How does a small protein grip a surface that mixes exposed backbone, greasy side chains and positive charge? Each asks for different chemistry, and any polar group pulled out of water needs a new partner. That is the problem posed by this site on a site-specific integrase from Bacteroidota, whose sequence here may represent a single domain.

The target sequence: MARSRKKFDYGEGKYYFTIKSIPNNITMHRDTKEAAQEAYRKYKAIGKTVEWQGRWGGKKFAETTAPSMSK

The starting minibinder, 89 residues long: SPPLNLKVLLDLPDKPGKKVKIRVVIDDGKGVQVIDIVAKSAAEAARKHRREMRKAAKSMSKSQRRTLAAVTRNILDLLAIYVKLEGPQ

Predicted structure:
């Protein structure tokens, strides 16, 4: 049985990215890949350091290739 | 006192009618505190977040409070950016 905290559990099928900052990172998510990619690009374009995490499959992230910034 | 370790999850909806959620996990070396904030708007989330951080700060050292203030600034700045970038069209 996987041991995880209910209060920070990722939602299955959702797409995650993390704004890297000092002293804390901030993780965000969207329900669809397209929405997450759009948000990722917006925050990265204004100068944030953003780590793409991918889609949470329940045990690990999938689709982990960071979105292209073009188009 | 030990340094704080904080993790933050923001659920910032891109559709009207959905709630704004902030989860802050604070690890101060002695235990883990989880603070959940649910609000109808980014402005309400910001007010609730400030209130919860003030309450949490009462039991913290000066160094820990400085860290918590920096975390609060990061969250509030991101909420403001969210309103500008993903708010009304």
């Amino acid at each position: 049985m996987a041991r995880s905290r209910k209060k920070f559990d990722y939602g299955e099928g959702k797409y995650y990215f993390t704004i890297k900052s000092i002293p804390n990172n901030i993780t965000m998510h969207r329900d669809t890949k397209e929405a997450a990619q759009e948000a990722y690009r917006k925050y990265k374009a204004i100068g944030k350091t953003v780590e793409w995490q991918g889609r949470w499959g329940g045990k690990k992230f999938a689709e982990t290739t960071a979105p292209s910034m073009s188009k | 006192s030990p340094p704080l370790n904080l993790k933050v999850l923001l659920d910032l909806p891109d559709k009207p009618g959905k709630k704004v959620k902030i989860r802050v996990v604070i690890d101060d070396g002695k235990g883990v505190q989880v603070i959940d904030i649910v609000a109808k708007s980014a402005a309400e989330a910001a007010r609730k977040h400030r209130r919860e951080m003030r309450k949490a700060a009462k039991s913290m050292s000066k160094s820990q409070r400085r860290t918590l203030a920096a975390v609060t600034r990061n969250i509030l700045d991101l909420l403001a950016i969210y309103v500008k970038l993903e708010g009304p069209q």

All structures and binding effects here are computed predictions, and none is a measurement. The binder's first strand pairs with the target's backbone at T27, while its second helix lies across target residues P23, N24, Y43 and I46. Every substitution is in the binder, and each variant is compared with the reference, the best design up to that point.

## L9F

Would L9F be a step backward for this binder? No, it is a predicted step forward, and the variant becomes the reference. On the first strand, leucine lies against target F8 and T27, whereas phenylalanine keeps only T27 in this model. A broad ring may cover the target's strand better, but the contacts alone do not explain the gain.

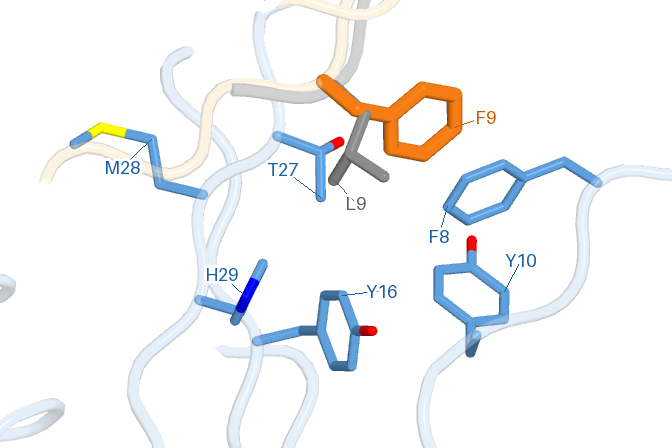
L9F, with the old side chain gray, the new one orange, and target residues including F8, Y10 and T27 blue. Throughout, dashed lines are the polar contacts of just the one model drawn; some don't hold up in repeat predictions, and the text doesn't count them.

## V34I

How would V34I change the binder's engagement with the target? Predicted engagement stays about the same, and so the reference stands. Valine, on the third strand, has no steady partner. The slightly longer isoleucine reaches target K6, a touch that apparently adds little.

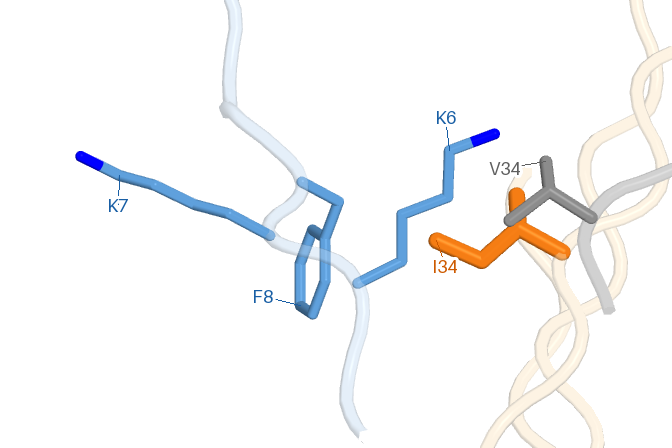
V34I beside target K6, K7 and F8.

## D27K

What's D27K likely to do to binding? Next to nothing, the prediction says, and aspartate stays. The substitution reverses a charge on the second strand, but neither side chain holds a contact with the target, which may explain the indifference.

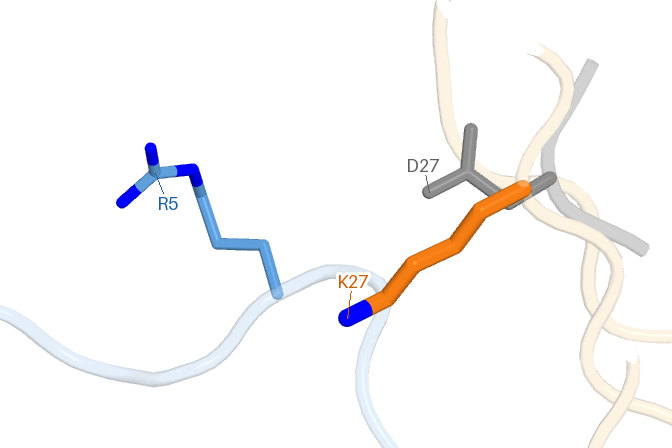
D27K with target R5.

## F9M

Would F9M set the binder back? No, the computed result is more like standing still, and F9 remains. Where the ring rests on target T27, flexible methionine also reaches F8, Y10, Y16 and H29. Both hydrophobic side chains seem to serve, and touching more residues need not mean holding them better.

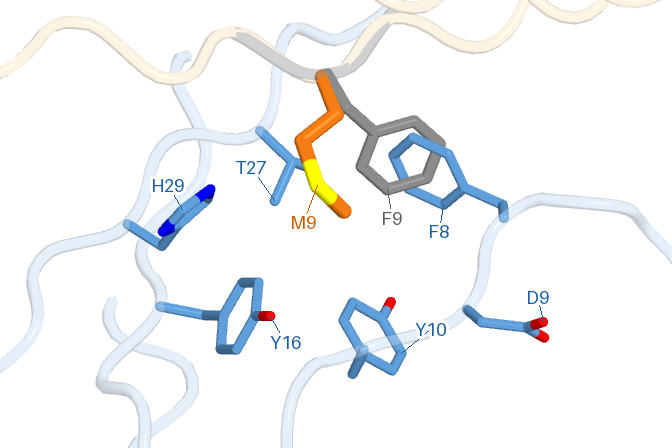
F9M among target F8, Y10, Y16, T27 and H29.

## V32Y

How would V32Y alter engagement? It leaves modelled engagement essentially unchanged and is not kept. Tyrosine extends from the third strand to target K6, where valine has no lasting contact. As at binder position 34, leaning on this loop lysine seems to earn little.

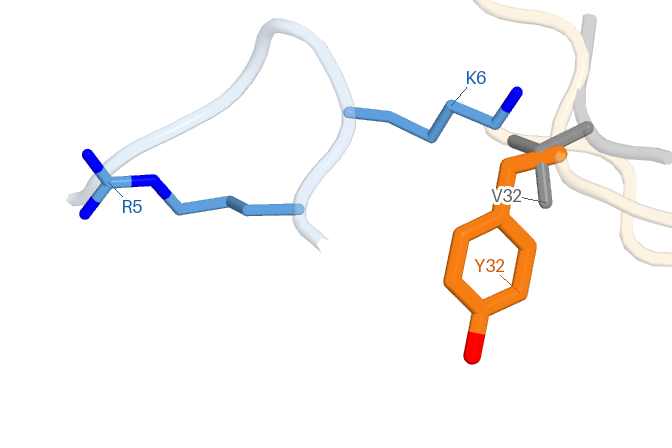
V32Y near target R5 and K6.

## L10I+L85G

What's L10I+L85G likely to do to binding? It is predicted to diminish it greatly, so both leucines stay. On the first strand, isoleucine preserves leucine's contact with target I26 and backbone pairing with T27, and adds M28. On the second helix, glycine gives up leucine's packing against target K42, Y43 and I46, merely grazing K42.

Binder L12 and E86 also lose their bonds to target R30, and binder I81 leaves target Y43. Glycine, with no side chain and little liking for helices, is a natural suspect, but the two effects cannot be separated.

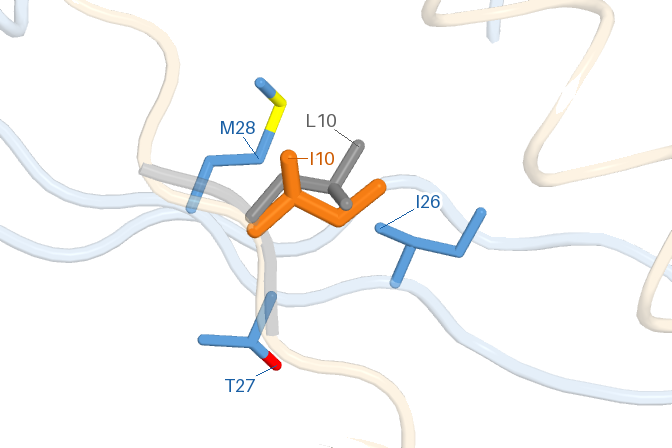
L10I against target I26, T27 and M28.

## L10Y+N74S

Would L10Y+N74S be a step backward? Yes, predicted binding worsens sharply, and the pair is dropped. Tyrosine keeps leucine's contacts, adding packing with target M28 and a backbone hydrogen bond to H29. On the second helix, serine still bonds to target N24 but loses asparagine's hydrogen bond to the backbone of target I22. That loss, a hydroxyl in greasy surroundings, or both could be responsible.

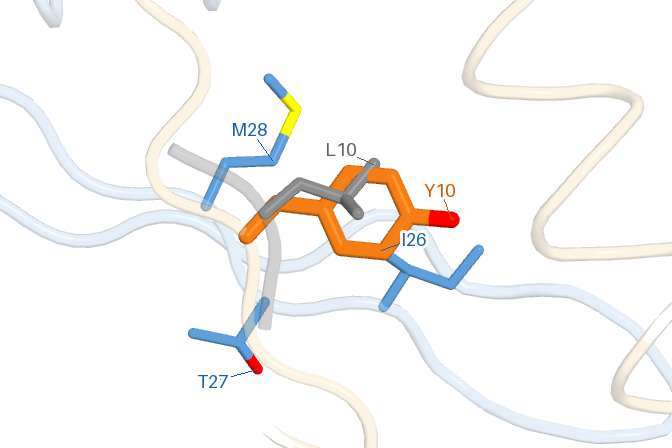
L10Y beside target I26, T27 and M28.

## V8T

How would V8T change the binder's hold on the target? It weakens the predicted hold, so valine stays. Threonine has nearly the same shape, retains this first-strand position's packing on target I26 and pairing with T27, and even adds a hydrogen bond to N24. That bond probably fails to repay the cost of taking a hydroxyl out of water.

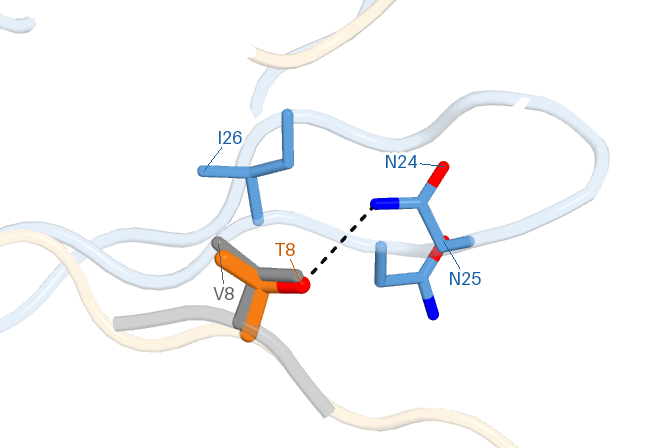
V8T with target N24, N25 and I26.

## L10H

What should we expect of L10H? A large loss of computed binding, which leaves L10 in place. Histidine keeps the contacts with target I26 and T27 and reaches M28, while binder N74 trades its bond to target I22 for bonds to S21 and the N24 backbone. This substitution stands alone, suggesting that a polar ring suits the nonpolar patch poorly.

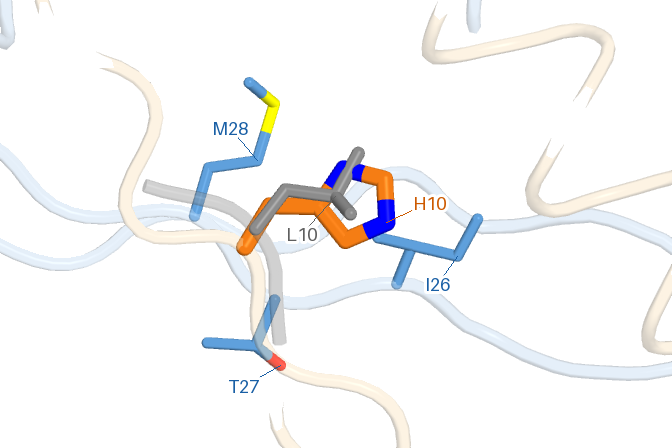
L10H facing target I26, T27 and M28.

## L12Y

Would L12Y cost the binder ground? Yes, modelled binding is far worse, and the reference holds. In the loop after the first strand, leucine nestles against target M28 while its backbone hydrogen-bonds to R30. Tyrosine loses both interactions and only brushes R30, perhaps because its long, rigid ring cannot fit where leucine does.

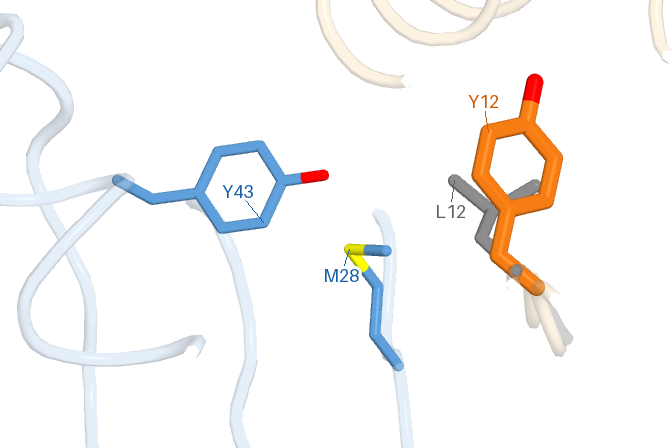
L12Y with target M28 and Y43.

## D27F

How would D27F affect engagement? The prediction is about level, so D27 again remains. Phenylalanine, like aspartate, finds no steady target partner, though elsewhere binder I81 slips off target I46. Negative, positive and aromatic side chains all fare alike here, as expected outside an interface.

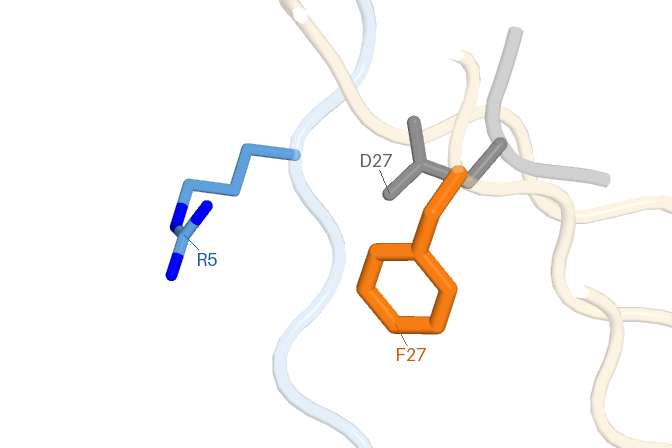
D27F with target R5.

## G29F+L85R

What's G29F+L85R likely to do to binding? It is predicted to diminish it, and neither substitution is kept. Binder loop position 29 makes no lasting target contact before or after. Arginine replaces leucine's packing against target K42, Y43 and I46 with a positive charge close to K42, and binder L12 loses its bond to target R30. Repulsion and lost packing are plausible causes, although replacing a loop glycine could also strain the binder.

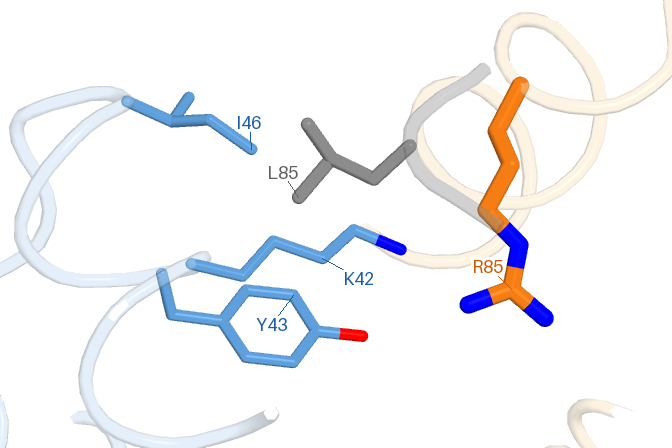
L85R beside target K42, Y43 and I46.

## V25E

Would V25E be a step backward? No, it is a computed step forward, and it joins L9F in the reference. Valine on the second strand has no steady target contact, and glutamate only skims target K6 and F8. Its negative charge may suit that lysine-rich stretch, but no salt bridge appears, and binder L85 loses contact with target K42 and I46. The contacts leave the gain unexplained.

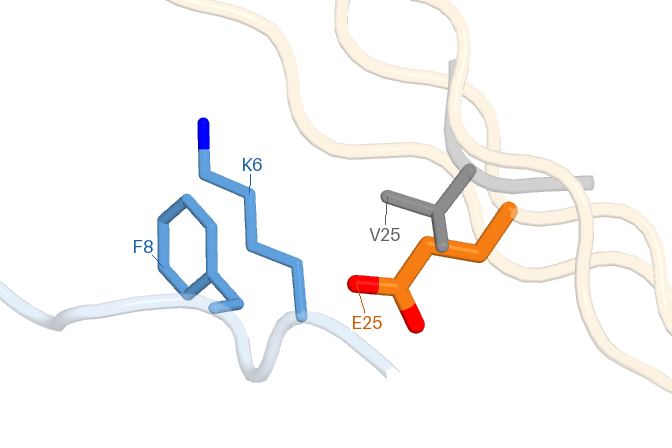
V25E near target K6 and F8.

## F9N+E25F

How would F9N+E25F change engagement? It weakens predicted engagement, and the pair is set aside. In the current reference, binder F9 covers target F8, Y10 and T27, of which asparagine keeps only F8. Phenylalanine at binder position 25 turns glutamate's light touch into packing against target K7 and F8, while binder R23 loses F8. Both earlier favorable substitutions are replaced together, so either change could carry the cost.

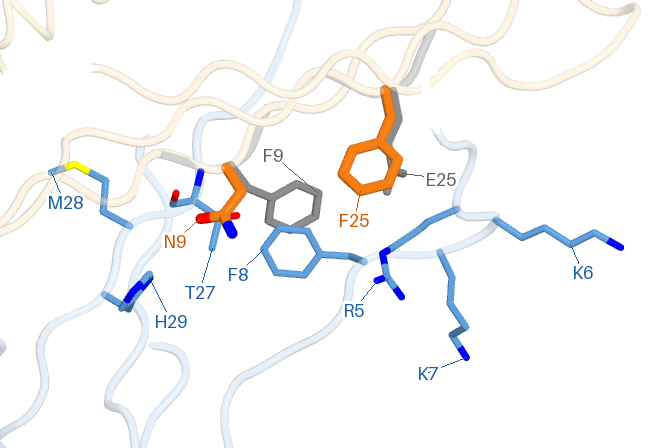
F9N+E25F with target residues including K6, K7, F8 and T27.

## A56V+V71S

What's A56V+V71S likely to do to binding? It is predicted to enhance it, and both substitutions enter the reference. Position 56, on the first helix, has no steady target contact either way. On the second helix, valine's packing against target N24 gives way to a serine that hydrogen-bonds to N24 and rests on P23.

Binder L6 also reaches target N24, and binder D77 forms a salt bridge with target K48, while binder L12 and N74 lose their bonds to target R30 and N24, respectively. A small polar residue may suit this target loop, but serine cannot be credited alone.

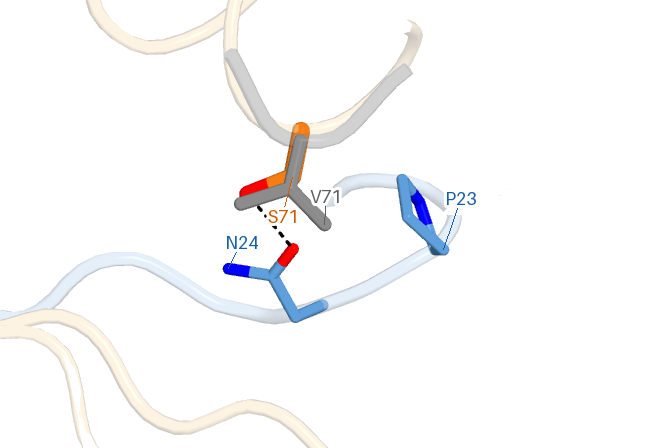
V71S beside target P23 and N24.

## L10F+A70M

Would L10F+A70M be a setback? No, predicted binding roughly stands still, and the reference is retained. Phenylalanine keeps leucine's contacts with target I26 and T27 and adds M28. Methionine, on the second helix, rests on target P23 as alanine does. Binder L85 regains target K42 and I46, while binder D77 loses its salt bridge. Set beside histidine and tyrosine, this suggests that position 10 tolerates a nonpolar ring, though A70M could mask a cost.

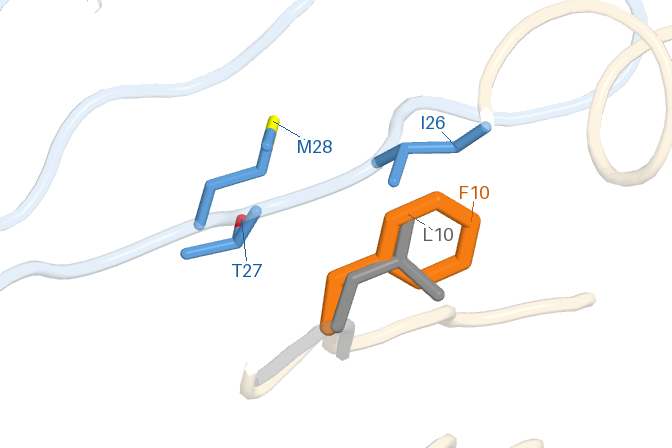
L10F against target I26, T27 and M28.

## I81L

How would I81L change the binder's engagement? Computed engagement is much the same, so I81 stays. Isoleucine on the second helix touches target Y43 and I46, whereas leucine keeps only I46, and the salt bridge from binder D77 to target K48 disappears. A hydrophobic side chain of similar size appears sufficient.

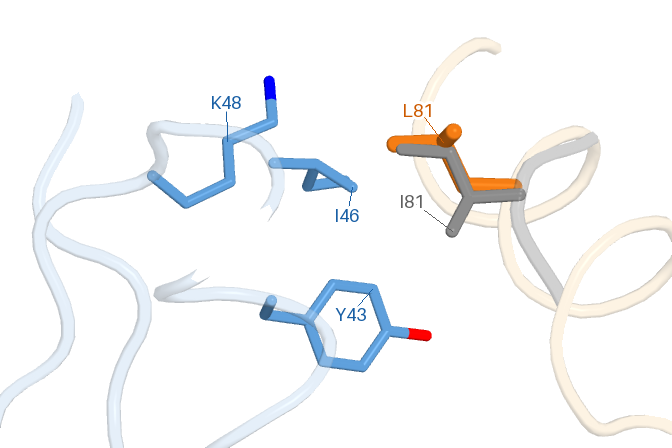
I81L with target Y43, I46 and K48.

## What the target asks of a binder

The best design overall carries L9F+V25E+A56V+V71S. Its interface is modelled with confidence, and it is predicted to bind far better than the start.

Its sequence: SPPLNLKVFLDLPDKPGKKVKIRVEIDDGKGVQVIDIVAKSAAEAARKHRREMRKVAKSMSKSQRRTLAASTRNILDLLAIYVKLEGPQ

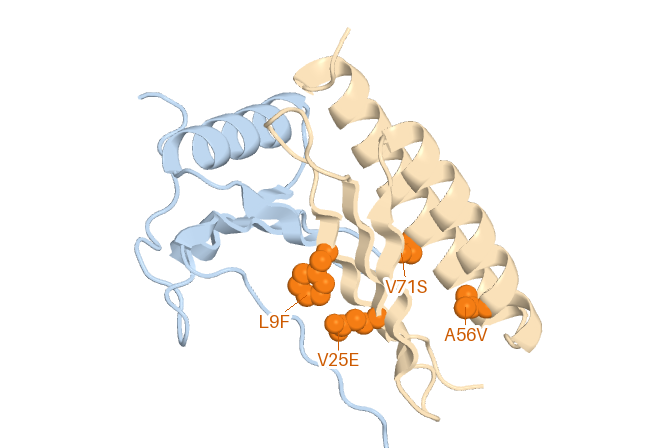
The final complex, with the target pale blue, the binder pale orange, and side chains that differ from the start as orange spheres.

So what does this target want? The predictions favor a binder strand that pairs with target T27 through positions 8 and 10 and carries nonpolar side chains: valine at 8, phenylalanine or methionine at 9, and leucine or perhaps phenylalanine at 10. Leucine at 12 then covers target M28.

Along the second helix, they favor polar residues facing the target's I22 to N24 loop, namely serine at 71 and asparagine at 74, and aliphatic residues at 78, 81 and 85 near target Y43 and I46. The evidence for 71, 74 and 85 comes only from paired substitutions, and that for 78 only from contacts. Glutamate is favored at binder position 25, near the target's lysine-rich loop.

The predictions argue against threonine at 8, histidine at 10 and tyrosine at 12 and, less certainly, against tyrosine at 10 and glycine or a positive charge at 85. Extra bulk at the outlying positions 27, 32 and 34 brings no expected benefit.